Designing a minibinder for a TIGR02301 family protein

The target is a TIGR02301 family protein from Hyphomicrobiales.

Target sequence: MAFWLGILPPALSAQDAPYEGKMLRIAEVLGSLHYLRNLCGETSNEWRERMDAIIAAEKPDEAERLRLVSSFNHGYRAFSDNYVRCTPSALAAIDRYMKEGESLSNELISRYGN

Starting binder sequence: VSSLFLDDDDVIAQALAAVPAFKRRLRDRAAAGGGDDDDDDDADEERRFSALLDLRLYMHFEYRKMKQ

In silico complex, binder last:
């Protein structure tokens, strides 16, 4: 009964946050952008289609798929429940989410470059 | 701050630089062995990478459009 080299990836614990947590946050950001960008005049399904493309590429099991979809829907409802007009607050939220989504996607891409 | 004025060519160049590193990683993993499943895993990883890269580029150009 050899315990494996548990020391090998010290990132065992420290790296648990990374990929899935970032992916779920991206899904939430896309959901918020899907509502807010359409609210503010950029009418399209692009944010939803990008989410669909990521899910298709991830080929998740059912539980992971539901977590991704739920995160997207949560981001959407966070604004659709109370934002009925494109206000300065809505525009500020769009700016924050655009910066965050770009940062998160870049972080995930860079793991492939290392 | 100056990152808000990154040229579109600079962002495209960053994306293109990431592709060779990614392909090198796939090649090194295939050389390390495995089997038929390694080929399927490489295709899956390439698909995930491409979807994330597409998203990253889309968000960059949308943010620039919004800030015009």
């Amino acid at each position: 009964m050899a315990f494996w080299l548990g020391i090998l990836p010290p990132a065992l614990s420290a790296q648990d946050a990374p990929y899935e947590g970032k992916m779920l946050r991206i899904a939430e950001v896309l959901g918020s952008l899907h509502y807010l960008r359409n609210l503010c005049g950029e009418t399209s399904n692009e944010w939803r289609e990008r989410m669909d493309a990521i899910i298709a590429a991830e080929k998740p099991d059912e539980a992971e798929r539901l977590r991704l979809v739920s995160s997207f829907n949560h981001g959407y409802r966070a604004f659709s429940d109370n934002y009925v007009r494109c206000t300065p607050s809505a525009l500020a939220a769009i700016d924050r989410y655009m910066k965050e989504g770009e940062s998160l996607s870049n972080e995930l891409i860079s793991r492939y470059g290392n | 701050v100056s990152s808000l004025f990154l040229d579109d060519d600079d962002v495209i160049a960053q994306a293109l630089a990431a592709v060779p590193a990614f392909k090198r990683r796939l090649r090194d993993r295939a050389a390390a062995g495995g089997g038929d499943d390694d080929d399927d895993d490489d295709a899956d990883e390439e698909r995930r990478f491409s979807a994330l890269l597409d998203l990253r580029l889309y968000m960059h150009f949308e943010y620039r459009k919004m800030k015009q």

All structures and outcomes here are computed predictions about the interface, not measurements.

1. On the binder's second helix, A51 rests against target I54, while R56 hydrogen-bonds to target N106 and touches I109. Might A51S with R56N bind more poorly? Prediction: no, it should bind better. S51 only grazes the target, but N56 hydrogen-bonds to target S105 and the E102 backbone. A short amide may suit this polar patch, though neither replacement is tested alone. Both carry forward.

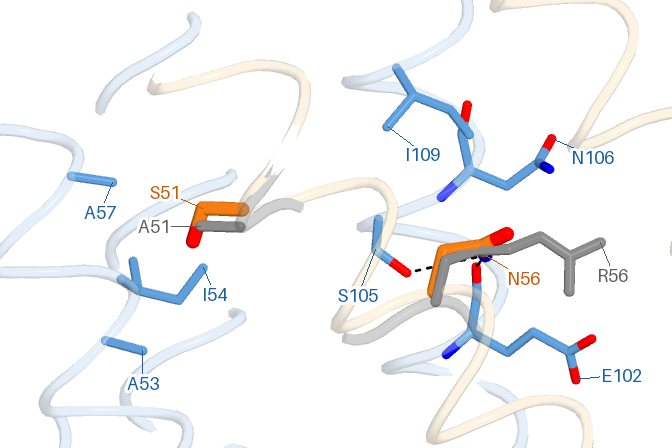
R56N and A51S near target I54, E102, S105 and N106, with old side chains gray, new ones orange and target residues blue. In every panel, a dashed line is a polar contact in that particular model; the description keeps to bonds found in a majority of the models.

2. Binder R47 hydrogen-bonds to the target's A57 backbone beside K59, and binder Y58 lies against target E46, W47 and R50. Would R47F with Y58Q disrupt binding? Prediction: yes, severely. No reliable bound arrangement emerges. Losing the broad tyrosine ring may matter, but the two effects cannot be separated.

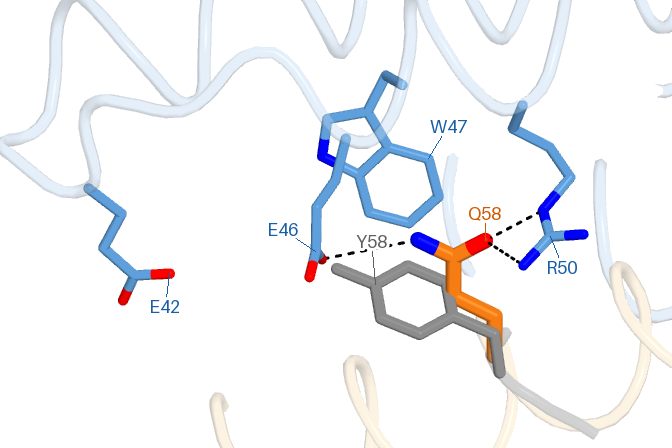
Y58Q beside target E46, W47 and R50.

3. Binder R48 contacts target E58 and Y112, binder S51 grazes target I54, and binder M59 nestles among target W47, M98, G101 and E102. Do R48Y, S51M and M59Q improve binding? Prediction: no, the design binds far worse. Its placement is uncertain, so crowding from bulkier groups and a polar amide in a largely nonpolar site are only possible explanations.

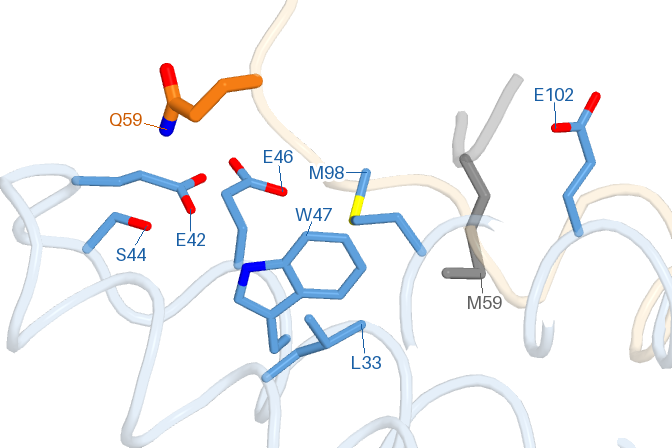
M59Q, overlaid on the earlier pose, near target W47, M98 and E102.

4. Binder Y58 and M59 both touch target W47, and binder H60 hydrogen-bonds to target E102. Should we expect Y58L, M59I and H60Y to boost binding? Prediction: no, expect a decline. Binder L58 and I59 keep the same neighbors, while Y60 makes no lasting contact. The lost histidine bond or the smaller surface at position 58 could be responsible.

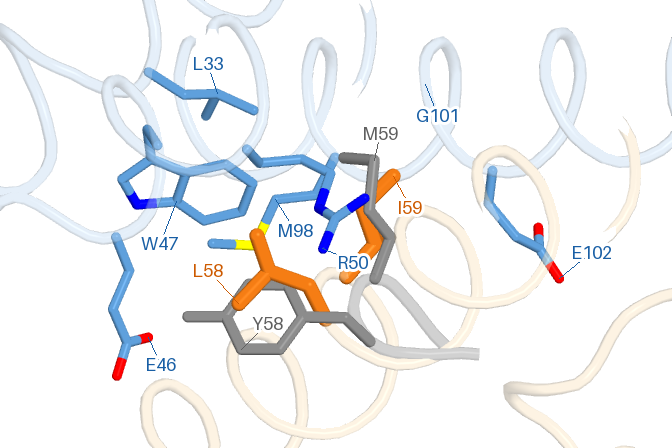
M59I and Y58L among target E46, W47, R50 and M98.

5. Binder Y63 hydrogen-bonds to target D95 and leans on M98 and K99. How does Y63F compare with the best design so far? Prediction: it probably binds far worse. The binder can no longer be placed with confidence. Phenylalanine lacks only the hydroxyl, which suggests that the bond to target D95 is an important anchor.

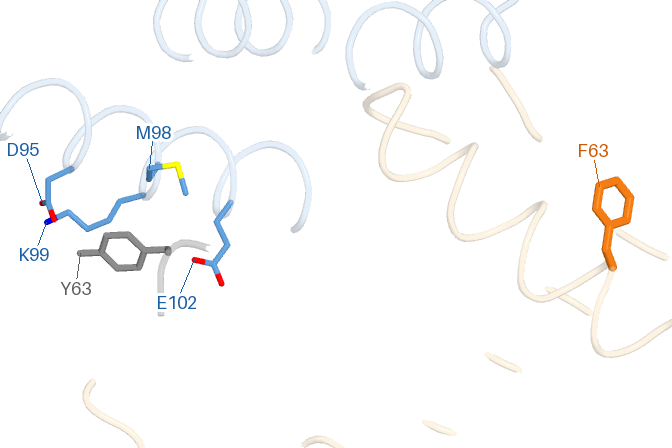
Y63F, overlaid on the earlier pose, near target D95, M98 and K99.

6. The ring of binder Y58 spans target E46, W47 and R50. Does Y58A keep, gain or lose binding? Prediction: it is likely to lose binding. Alanine reaches only target R50, so the ring's wider coverage appears to be useful.

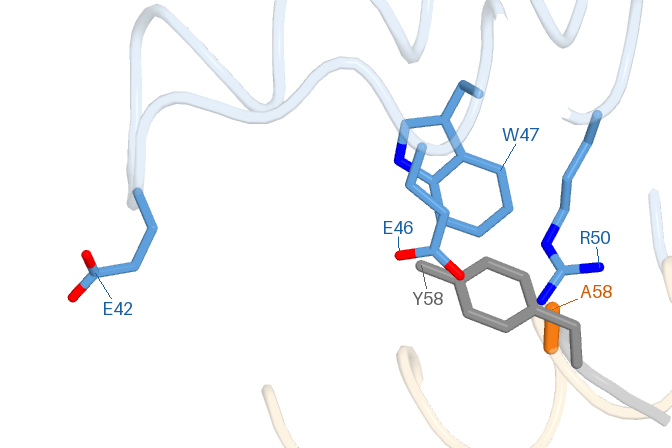
Y58A beside target E46, W47 and R50.

7. Binder P20, in the first helix, and D36, in a loop, have no stable target contacts; binder M59 touches target W47, M98, G101 and E102. Might P20A, D36G and M59I weaken binding? Prediction: no, the design should bind far better. I59 keeps those neighbors, and binder L4 now meets target K99 and E102. Removing proline may steady the helix, or isoleucine may fit more snugly, but M59I also appears in the poorer design 4 and cannot take the credit alone. All three carry forward.

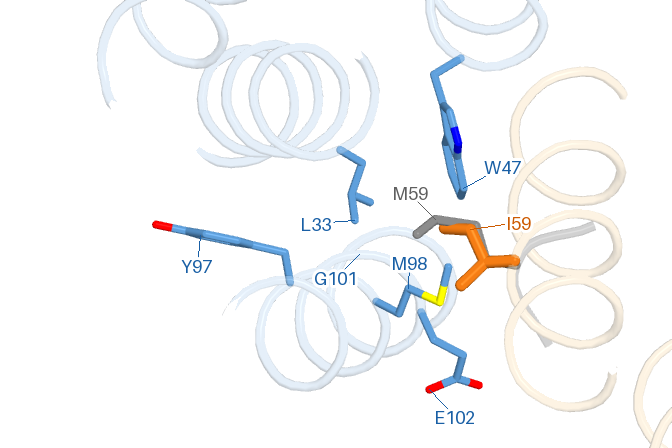
M59I among target W47, M98, G101 and E102.

8. In the binder's first helix, R25 hydrogen-bonds to the target's Y112 backbone and touches G113 and N114. Binder L52 sits against target M23, L108 and I109. Would R25A with L52Y disrupt binding? Prediction: yes, binding weakens. Y52 keeps those contacts and adds a hydrogen bond to target E58, while binder A25 merely touches target Y112. The new bond may not repay the loss of arginine's reach.

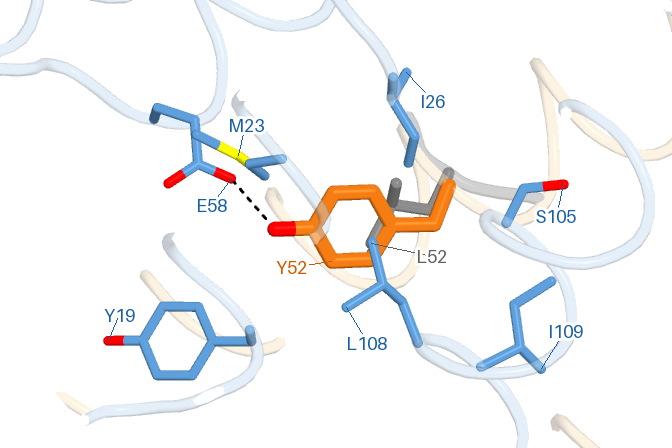
L52Y near target M23, E58, L108 and I109.

9. Binder R25 holds the end of the target chain, and binder L55 rests on target L30, R50 and I54. Do R25M and L55I strengthen binding? Prediction: no, the design binds worse. M25 touches target Y112 without a hydrogen bond, and binder I55 trades target I54 for W47. Either the missing bond or the altered branching could explain the decline.

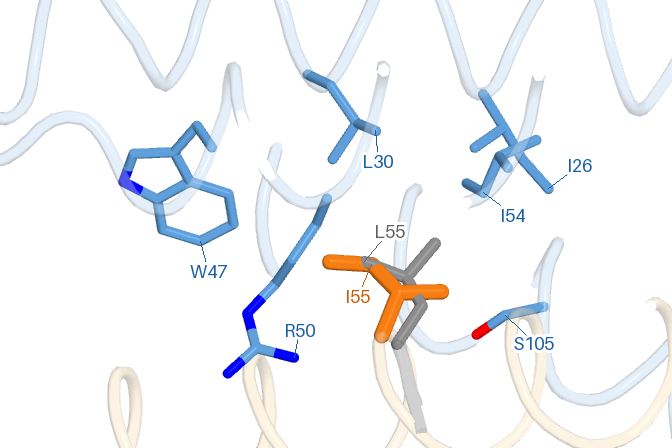
L55I among target L30, W47, R50 and I54.

10. Binder F5, in the opening loop, has no lasting contact with the target. Should we expect F5D to boost binding? Prediction: yes, a boost is likely. D5 makes no steady contact either, but binder S2 now meets target K99 and binder L4 reaches target M98. The benefit is probably indirect, perhaps from a loop that settles differently with a charged side chain. F5D carries forward.

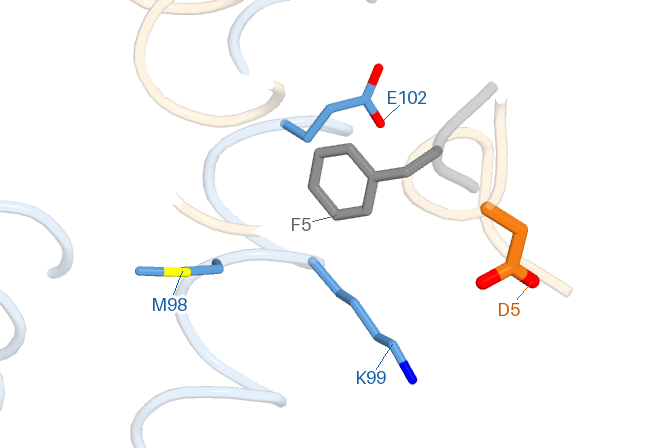
F5D with target M98, K99 and E102.

11. Binder R25, E45 and F49 all engage target Y112, and F49 also touches target I109. How do R25M, E45L and F49D fare against the best design so far? Prediction: binding is probably far poorer. M25 only brushes target G113, binder L45 loses steady contact, and binder D49 scarcely reaches target Y112. Dismantling this cluster, including putting a charge where a ring covered nonpolar surface, is the likely cause.

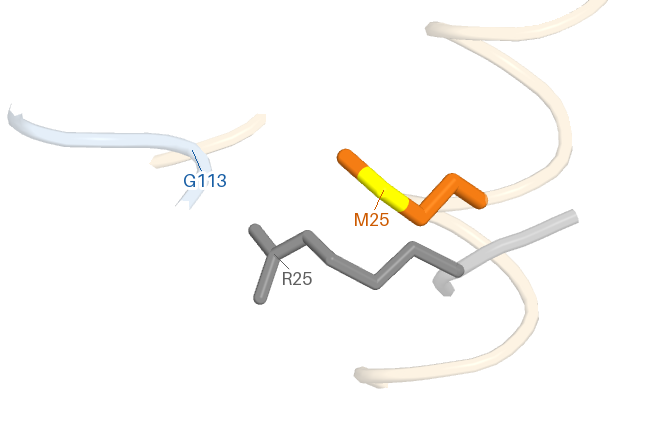
R25M near target G113, with the old binder overlaid on the new pose.

12. Binder S3 hydrogen-bonds to target E102, binder L4 touches target M98, K99 and E102, and binder Y63 bonds to target D95. With S3V, L4F and Y63Q, is binding kept, gained or lost? Prediction: some is likely lost. V3 and F4 disengage, and Q63 bonds to target E102 in place of D95. Both the released loop and the redirected bond may contribute.

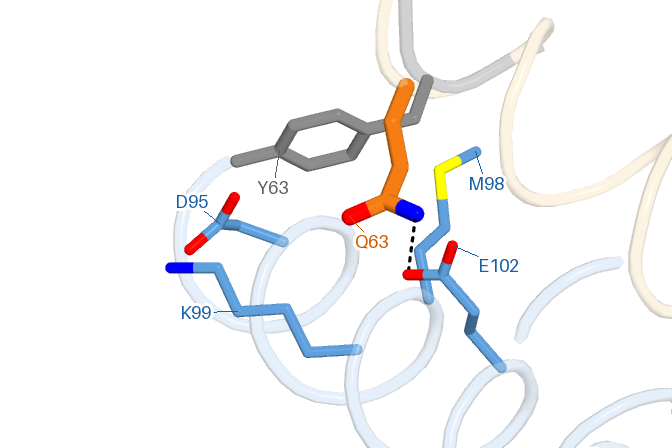
Y63Q near target D95, M98 and E102.

13. Binder R47 sits near target K59, another positive charge. Might R47E bind more poorly? Prediction: no, binding should be similar. E47 forms a salt bridge with target K59 and touches A57, yet brings no clear gain, perhaps because water competes for these charges. The replacement is not kept.

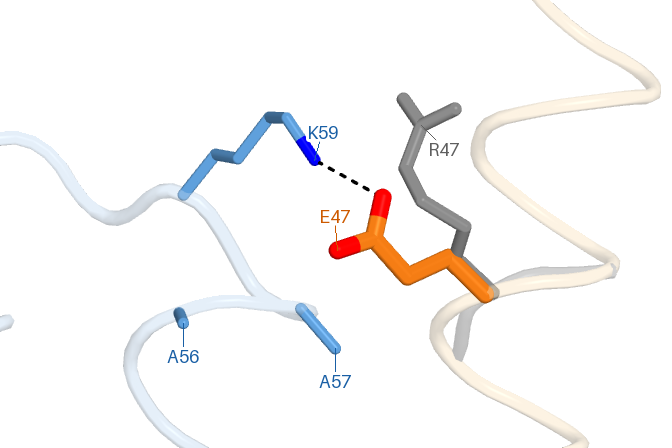
R47E beside target A57 and K59.

14. Binder Y63 rests on target M98 while bonding to D95. Would Y63R disrupt binding? Prediction: yes, binding suffers. R63 forms a salt bridge with target E102, but leaves D95 and approaches the positive K99. As with phenylalanine and glutamine here, losing the bond to target D95 is a plausible cost.

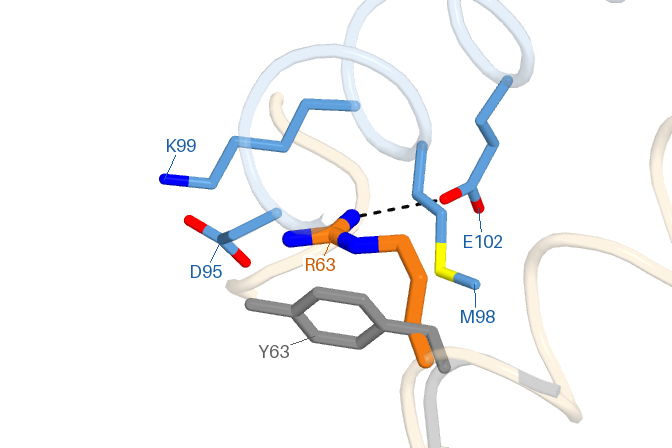
Y63R near target D95, K99 and E102.

15. Binder S51 touches target I54, and binder L52 meets target L108 and I109. Do S51V and L52V make a better binder? Prediction: no, binding stays about the same. Both valines keep those partners, with V51 adding target A53 and A57 and V52 adding target S105. Contacts lost by binder F49 and L55 may offset these gains. Neither replacement is kept.

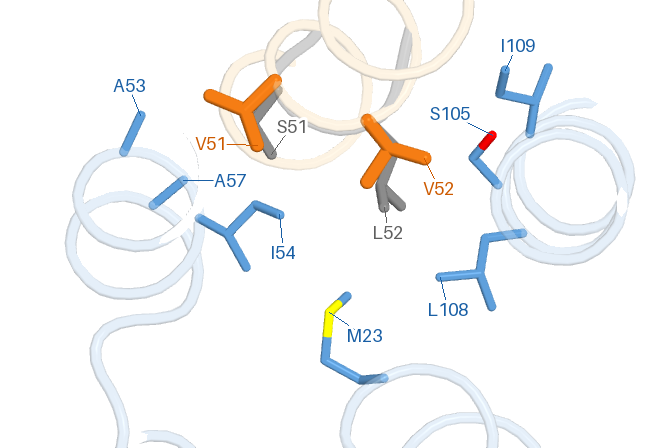
L52V and S51V near target I54, A57, L108 and I109.

16. Binder L4 lies across target M98, K99 and E102, and binder K67 forms a salt bridge with target D95. Should we expect L4I with K67M to boost binding? Prediction: no, expect a steep decline. The modelled complex is too uncertain to show new contacts. Methionine cannot keep the salt bridge and isoleucine may unsettle the loop, but their shares are unknown.

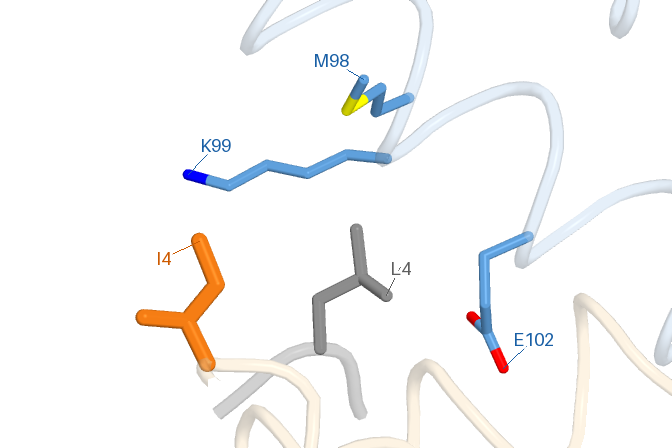
L4I, overlaid on the earlier pose, near target M98, K99 and E102.

17. Binder R48 makes a salt bridge with target E58, hydrogen-bonds to its backbone and touches target Y112. How does R48V compare with the best design so far? Prediction: it probably matches it. V48 rests against target A57, E58 and Y112, suggesting that simple packing can stand in for the polar bonds here. The replacement is not kept.

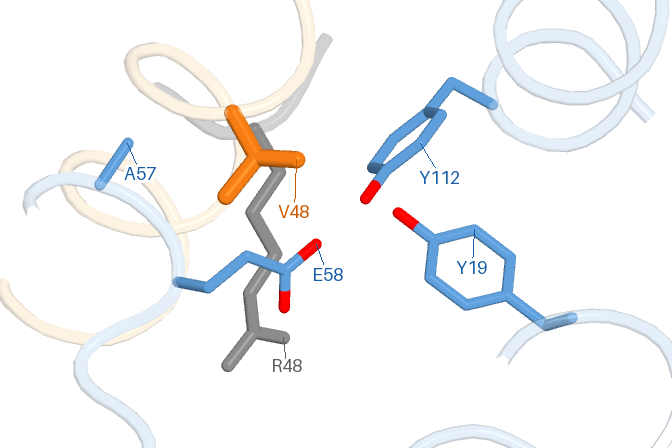
R48V near target A57, E58 and Y112.

The best overall is design 10, which carries F5D, P20A, D36G, A51S, R56N and M59I and is predicted to bind far better than the starting binder.

Final binder sequence: VSSLDLDDDDVIAQALAAVAAFKRRLRDRAAAGGGGDDDDDDADEERRFSSLLDLNLYIHFEYRKMKQ

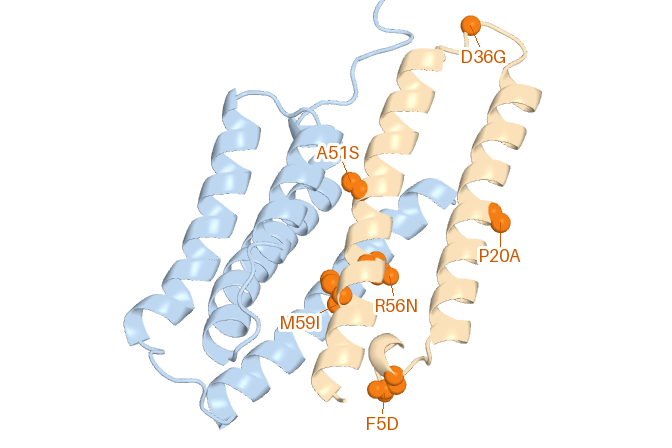
The final complex, with the target pale blue, the binder pale orange and side chains that differ from the start as orange spheres.

The predictions favor a binder whose second helix offers a largely nonpolar face: F49 and L52 around target I109, L55 against target L30 and I54, and I59 between target W47 and M98. Single replacements give the clearest support to two binder tyrosines, Y58 for a ring covering target E46, W47 and R50, and Y63 for a hydroxyl that reaches target D95.

Grouped replacements suggest, less firmly, keeping the binder's polar partners around that face: R25 for the target's Y112 backbone, N56 and H60 for target E102, and K67 for target D95. They also favor S3 and L4 in the binder's opening loop, where aspartate at position 5 is predicted to help on its own.

The binder appears to tolerate glutamate at 47, valine at 48, and valines at 51 and 52 together, so an extra salt bridge or contact need not improve predicted binding. The changes to avoid are shrinking binder Y58, removing the Y63 hydroxyl, and stripping away the side chains that surround target Y112.